Nanobody design against the DUF1905 domain-containing protein of Aureicoccus marinus

The starting design was a nanobody (VHH) modelled against the strands and loops of a DUF1905 domain-containing protein from Aureicoccus marinus. All structures and binding outcomes here were computed, and none was measured.

Target sequence: MTYQFSGKVWKSGENAGWVFVSLPKDIAKEIRKTLQWQEEGWGRMKATAITKHKEWETAIWFDKKQDTYLLPLKAEIRKKAQIELGDIIEVEVKL

Starting design: QVQLVESGGGLVQAGGSLRLSCAASGSTSNIIGMGWYRQAPGKQRELVAVITVTGDEQYADSVEGRSTISSDNAKNTVYLQLSSLKPEDTAVYYCNADILDQDDTFELYEYWGQGTQVTVSS

Structure prediction before any mutation:
Amino acid sequence: MTYQFSGKVWKSGENAGWVFVSLPKDIAKEIRKTLQWQEEGWGRMKATAITKHKEWETAIWFDKKQDTYLLPLKAEIRKKAQIELGDIIEVEVKL
Amino acid sequence: QVQLVESGGGLVQAGGSLRLSCAASGSTSNIIGMGWYRQAPGKQRELVAVITVTGDEQYADSVEGRSTISSDNAKNTVYLQLSSLKPEDTAVYYCNADILDQDDTFELYEYWGQGTQVTVSS
């Protein structure tokens, strides 16, 4: 299953090394409805992500506080794609 | 490589409280979430609580309102405070850590502690 969306790049804390984009809630609801059986542990799901023609293997995690899945953006990918905090990026996620 | 060491289990009377600790060591910078699962005799392992790098806390319905997960990031340690304990809370409690390697790997890993027994007597 493939999902396309736009999302704003954000960071989990001032000194944390984790940078994310959140999936839109309507997409997250569809994922949980149809693919929840693929979730492992506390709600993670393996994924292939694509932005600005850069593709990488990763995972998405369900975050109860935001009521959606979070997609981490690796530092290597952010450097190659020139992604900065606060940017709005277009992302494709394959599950 | 991550190692998890649980402590704080034991025997407690119904209505009592326990605080479980889990210390993580090794390559802890790639931990994206840590938490607790439990397994009672004859049952499948079930989630109890988890805390993530975003500070999100998730609780199983069976312990919501009676448990608090917290972390000490300086010590790479998570705590589970259980209160109002019931005999059905009797189980082996396992610490768990989820790893997403941010460098050169595409692998998700999970690590488990050896477990600590919690026994709640009536």
């Amino acid at each position: 299953m493939t999902y396309q969306f736009s999302g704003k790049v954000w960071k989990s804390g001032e000194n944390a090394g984790w940078v994310f984009v959140s999936l839109p809630k309507d997409i997250a609801k569809e994922i949980r409805k149809t693919l929840q059986w693929q979730e492992e542990g506390w709600g993670r799901m393996k994924a292939t992500a694509i932005t600005k023609h850069k593709e990488w293997e990763t995972a998405i995690w369900f975050d109860k506080k935001q009521d959606t899945y979070l997609l981490p953006l690796k530092a290597e990918i952010r450097k190659k794609a020139q992604i900065e905090l606060g940017d709005i990026i277009e992302v494709e996620v394959k599950l | 490589q991550v190692q998890l060491v649980e402590s704080g289990g034991g025997l407690v009377q119904a209505g009592g409280s326990l605080r479980l600790s889990c210390a993580a060591s090794g390559s802890t910078s790639n931990i994206i979430g840590m938490g607790w699962y439990r397994q009672a005799p004859g049952k499948q392992r079930e989630l109890v609580a988890v805390i993530t790098v975003t500070g999100d806390e998730q609780y199983a319905d069976s312990v919501e309102g009676r448990s608090t997960i917290s972390s000490d990031n300086a010590k790479n340690t998570v705590y589970l405070q259980l209160s109002s304990l019931k005999p059905e809370d009797t189980a082996v409690y396992y610490c768990n850590a989820d790893i997403l390697d941010q460098d050169d790997t595409f692998e998700l890993y999970e690590y488990w502690g050896q477990g600590t027994q919690v026994t709640v007597s009536s």

Numbering runs sequentially along each chain, without an antibody numbering scheme. The binder surrounded target W42 with I32 from CDR1, V50 and T52 from CDR2, D98 from CDR3, and framework residues Y37 and L47. Binder I32 and L100 lay against target W18 and W61, while binder D98 and E110 formed salt bridges with target R44. CDR2 also ran along target F62 to K65. Each round was compared with the reference, meaning the best design so far, and changes were carried forward only when the variant became the new reference.

Round 1. Q102S lowered predicted affinity. Binder Q102, in CDR3, had rested against target W18, and the serine variant could not be placed with confidence. In this design, the shorter side chain may have given up a useful contact.

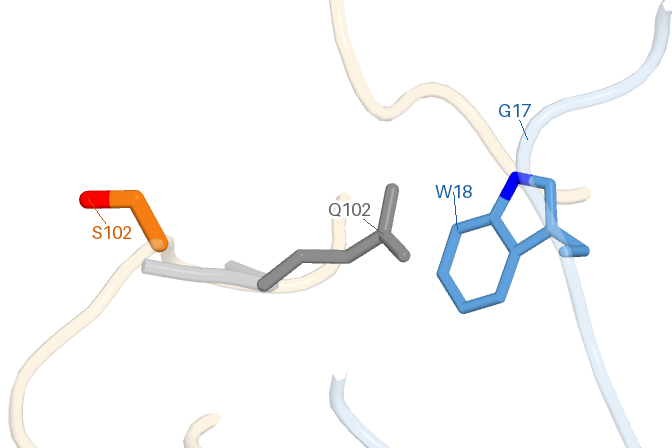
Q102S laid onto the earlier pose near target G17 and W18, with the old side chain gray, the new one orange and target residues blue. These views use one predicted model apiece and draw its polar contacts as dashes; a bond that most other predictions lack is treated as absent in the text.

Round 2. With E57T, predicted affinity was lower. Binder E57, in CDR2, had only grazed target K64, and the variant had no reliable pose. Removing a negative charge near that lysine may have cost some attraction.

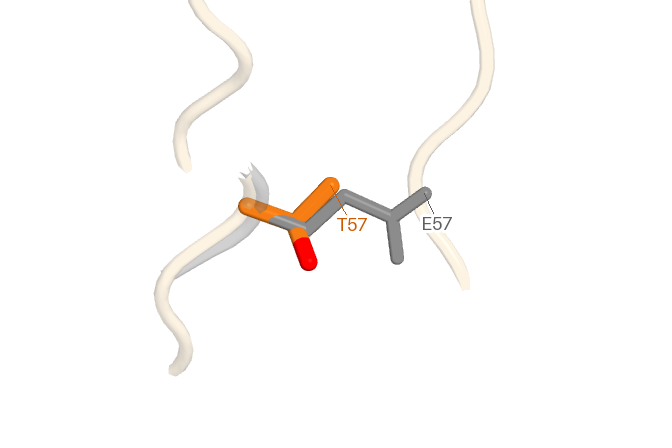
E57T laid onto the earlier pose, with no target residue close enough to be drawn.

Round 3. N30M gave lower predicted affinity. Binder N30, in CDR1, had made marginal contact with target W18. Methionine is longer and hydrophobic, which may not suit this edge of the interface, though the variant's placement was too uncertain to tell.

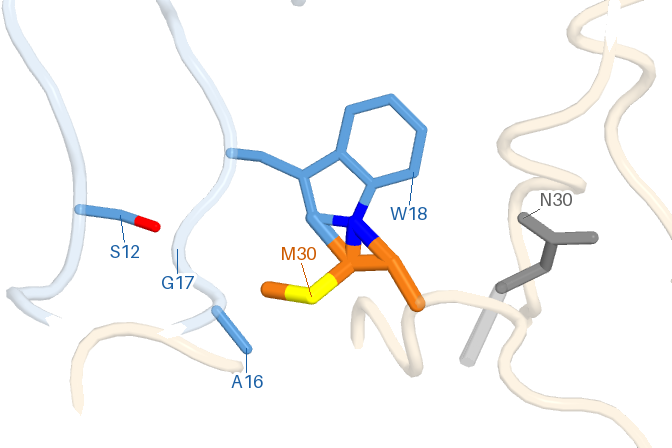
N30M near target S12, A16, G17 and W18.

Round 4. V50A came out with lower predicted affinity. Binder V50, in CDR2, had formed part of the pocket around target W42. No dependable pose emerged, but alanine probably left the tryptophan ring less well covered.

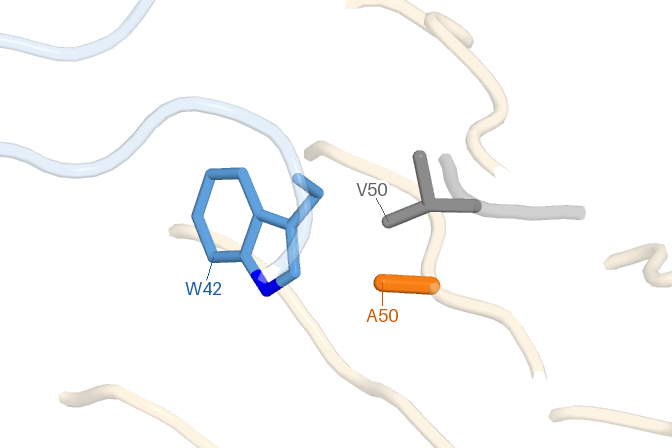
V50A beside target W42.

Round 5. Predicted affinity was lower for D56E. Binder D56, in CDR2, had lain against target D63, K64 and K65 and hydrogen-bonded to the backbone of both lysines, despite sharing a charge with D63. The variant's pose was uncertain. Glutamate keeps the charge but adds length, so the backbone bonds may have depended on aspartate's shorter reach.

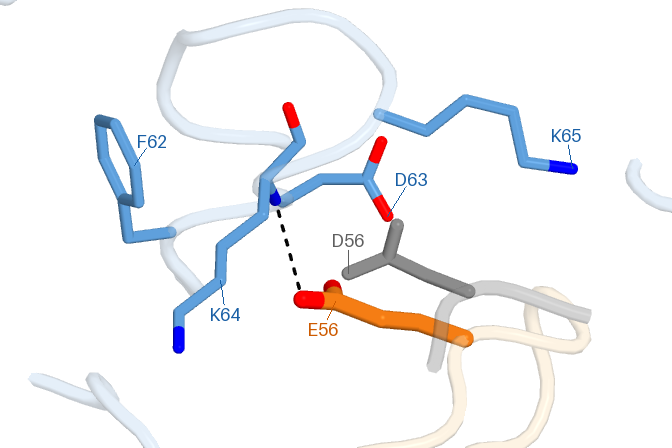
D56E beside target F62, D63, K64 and K65.

Round 6. N30D gave much higher predicted affinity and became the reference. Like the asparagine, binder D30 only brushed target W18, but the backbone of binder D103 gained a hydrogen bond to target K74. The local contact did not explain so large a gain. The added negative charge may have favored an arrangement closer to that lysine.

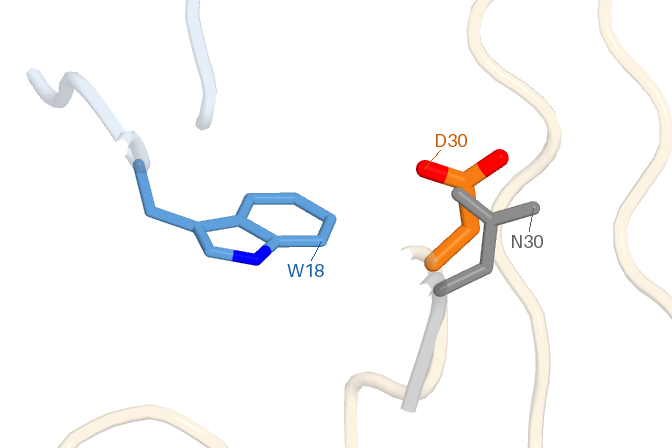
N30D beside target W18.

Round 7. D104Y made predicted affinity much lower. Binder D104, in CDR3, had hydrogen-bonded through its backbone to target E76, with their acidic groups close together. Tyrosine removed that pairing of like charges, yet the variant had no trustworthy pose. Its bulky ring may have fitted poorly at this polar edge.

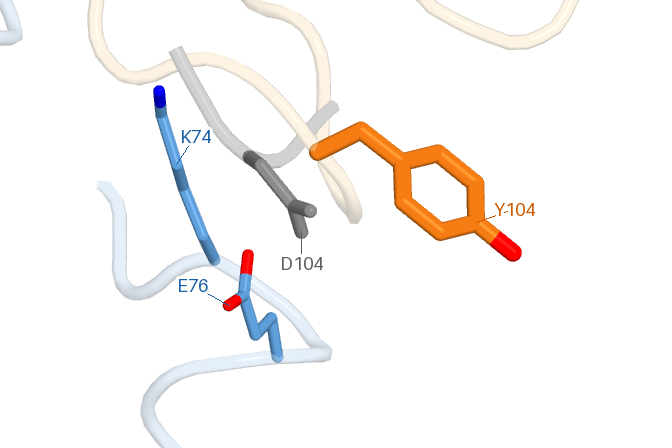
D104Y near target K74 and E76.

Round 8. For G33V/F106V, predicted affinity was much lower. Binder G33, in CDR1, had sat at the fringe of target W42, and binder F106, in CDR3, had covered target E57 and T58. The variant could not be positioned reliably. Crowding near the tryptophan or loss of the aromatic ring could each have been responsible.

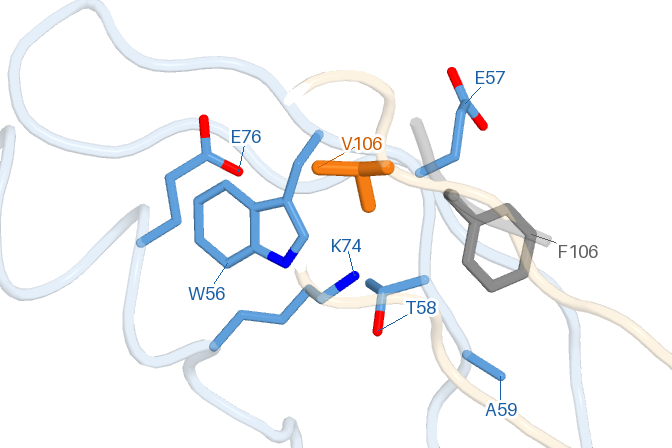
F106V near target W56, E57, T58, A59, K74 and E76.

Round 9. G33K/G55D led to lower predicted affinity. Unlike the glycine, binder K33 hydrogen-bonded to the backbone of target W42 and leaned on target W61. Position 55, in CDR2, stayed in slight contact with target K65, and neighboring binder residues gained contacts with target S12 and K65. However, binder I32, T52 and D98 all stopped packing against W42, a loss that may have outweighed the additions.

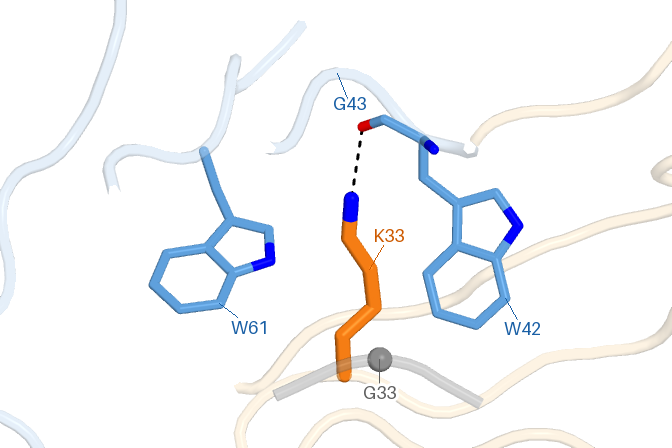
G33K beside target W42, G43 and W61.

Round 10. M34R/E107V gave higher predicted affinity, and the pair joined N30D in the reference. Neither position 34, in CDR1, nor position 107, in CDR3, touched the target consistently before or after, and binder D98 lost its packing against target W42. The contacts did not account for the gain, and neither change could be credited alone.

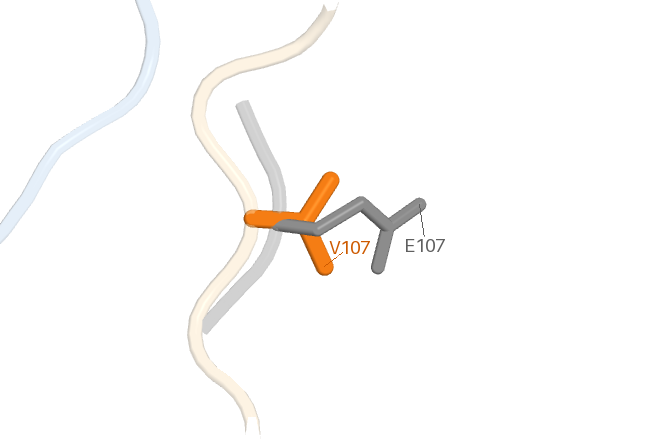
E107V, with no target residue close enough to be drawn.

Round 11. E110D resulted in lower predicted affinity. Binder E110, in CDR3, had both lain along target R44 and formed a salt bridge with it, while sitting near the like charge of target E40. Aspartate kept the bridge but lost the packing, and the backbone of binder G55 gained a hydrogen bond to target K65. Side-chain length therefore seemed to matter at position 110.

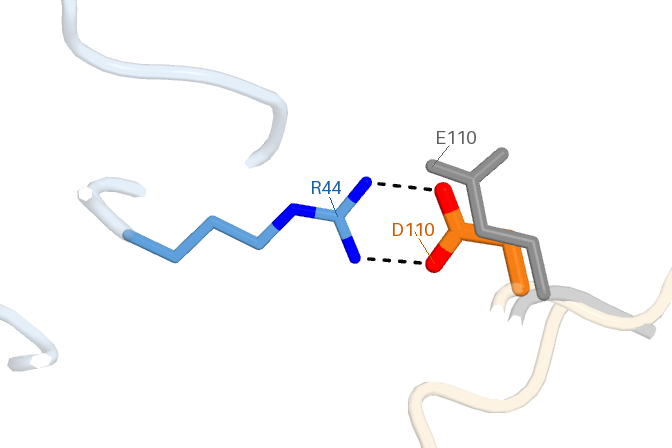
E110D beside target R44.

Round 12. D104E/E110M left predicted affinity about the same, and the reference stood. Position 104 went from slight contact with target K74 to no steady contact. Binder M110 still packed against target R44 without a salt bridge, and binder V53 gained contact with target W61. Alongside round 11, this suggested that reach mattered more than charge at position 110, although the paired change could have masked a cost.

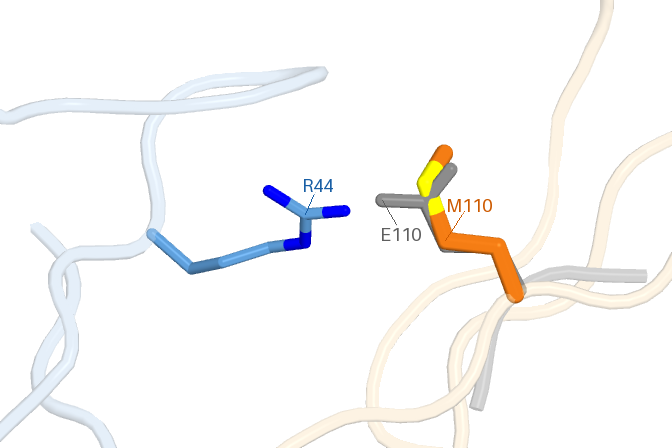
E110M beside target R44.

Round 13. Predicted affinity was much lower with V53Y/F106Q. Binder V53, in CDR2, had pressed against target W18, and binder F106 against target E57 and T58. The variant had no credible pose. Tyrosine may have been too large beside W18. The result also echoed round 8, where F106 was likewise replaced, but neither round isolated it.

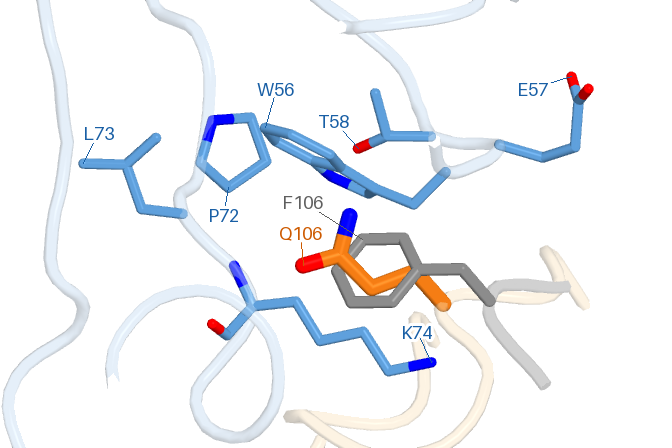
F106Q laid onto the earlier pose near target W56, E57, T58, P72, L73 and K74.

Round 14. I32V/L100V produced much lower predicted affinity. Binder V32 kept the isoleucine's contacts with target W18, W42 and W61. Binder L100, in CDR3, had packed against target W18 and T58, whereas V100 only skimmed T58 and A59. Binder Y37 also lost its hydrogen bond to the W42 backbone. The contacts pointed toward position 100, though both shortened side chains may have loosened the hydrophobic center.

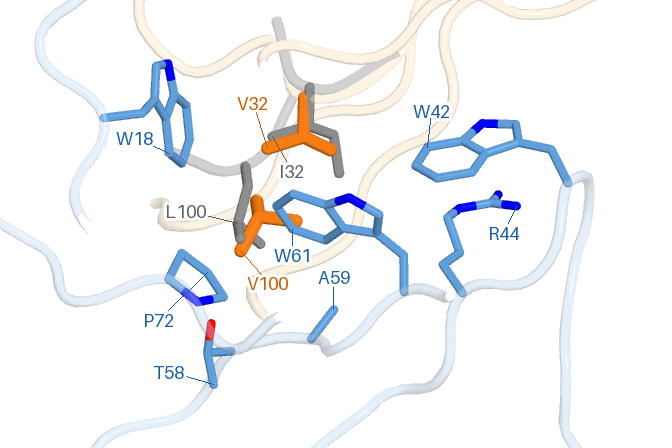
I32V/L100V among target W18, W42, R44, T58, A59, W61 and P72.

Round 15. T52L lowered predicted affinity. Binder T52, in CDR2, had packed against target W42, and leucine extended to target W61 and D63 as well. Binder I32 gained target F20 and P72, and binder V53 gained F20. But I32 left W42, and binder Y37 and D98 lost their hydrogen bonds to it. The larger side chain apparently disturbed the pocket around that tryptophan.

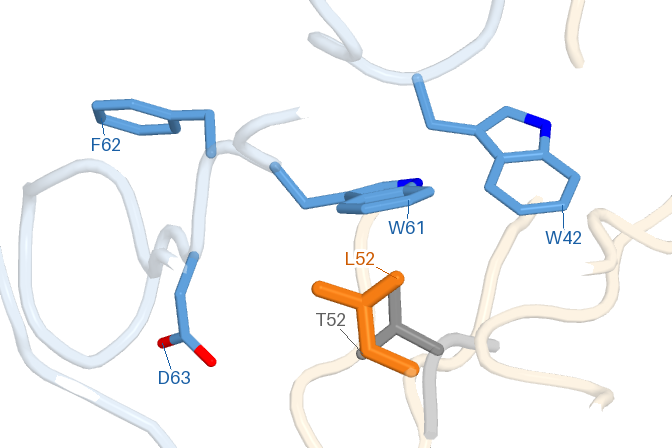
T52L beside target W42, W61, F62 and D63.

Round 16. Q102S, this time on top of N30D/M34R/E107V, gave higher predicted affinity and became the reference. Serine gave up the glutamine's packing against target W18 and lay lightly against target K74 and E76. Binder D30 gained a salt bridge with K74, the backbone of binder L100 hydrogen-bonded to K74, and binder V53 reached target W61. Binder Q58 lost its bond to the backbone of target F62. The smaller side chain may have let K74 engage D30, a partner that was absent in round 1.

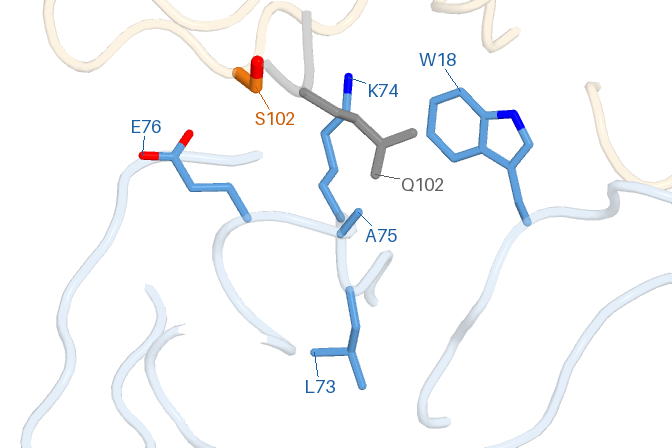
Q102S near target W18, L73, K74, A75 and E76.

Round 17. With D56R/S102D, predicted affinity was much lower. Binder R56 formed a salt bridge with target D63 and touched target K65, but lost the aspartate's hydrogen bond to the K64 backbone. Binder D102 sat more firmly against target K74 and E76 than serine had. The pose shifted: despite new contacts with target F20, K64 and P72, binder I32, Y37 and T52 lost their hold on W42. That displacement probably cost more than the salt bridge offered.

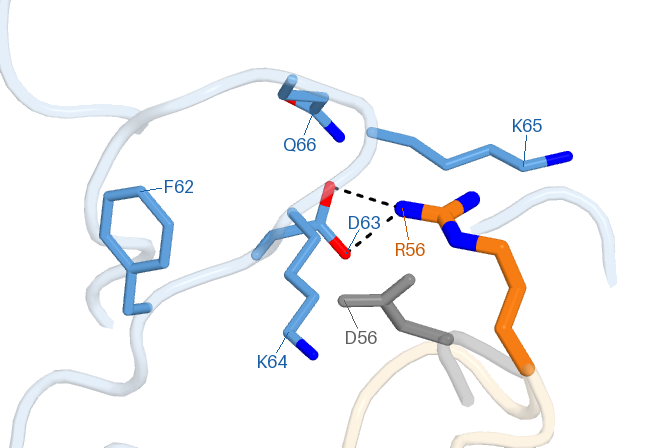
D56R beside target F62, D63, K64, K65 and Q66.

The best design overall came from round 16 and carried N30D/M34R/Q102S/E107V. Its predicted affinity was much higher than that of the starting design, and its interface was modelled with confidence. In this model, binder V107 lay against target E57 and T58.

Final design: QVQLVESGGGLVQAGGSLRLSCAASGSTSDIIGRGWYRQAPGKQRELVAVITVTGDEQYADSVEGRSTISSDNAKNTVYLQLSSLKPEDTAVYYCNADILDSDDTFVLYEYWGQGTQVTVSS

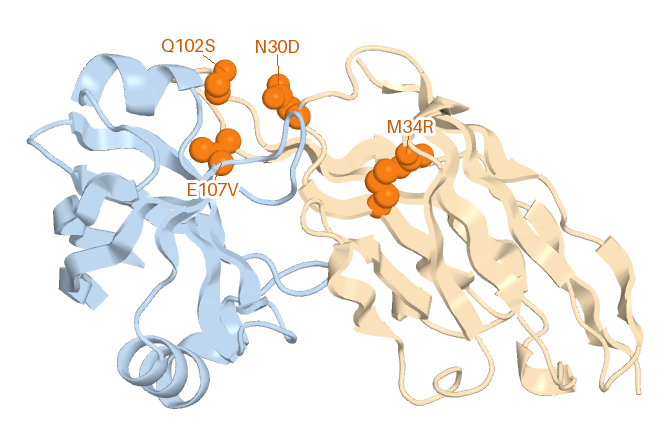
The final complex, with the target pale blue, the binder pale orange and the side chains that differ from the start as orange spheres.

The predictions favored a close-fitting pocket around target W42, built from binder I32, L47, V50 and T52, with hydrogen bonds from Y37 and D98. They also favored aliphatic side chains at binder positions 32, 53 and 100 against the surface formed by target W18, W61, T58 and P72. Target R44 was best met by D98 and a long side chain at 110, and the K64 backbone by a short aspartate at 56. Near target K74, the preferred combination was an aspartate at 30 with a small serine at 102. R34 and V107 helped as a pair, while G33 and F106 looked safer left alone, though they were only tested alongside other changes. The predictions argued against shrinking the hydrophobic contacts, adding bulk at 52 or 104, and gaining new contacts at the expense of the hold on W42.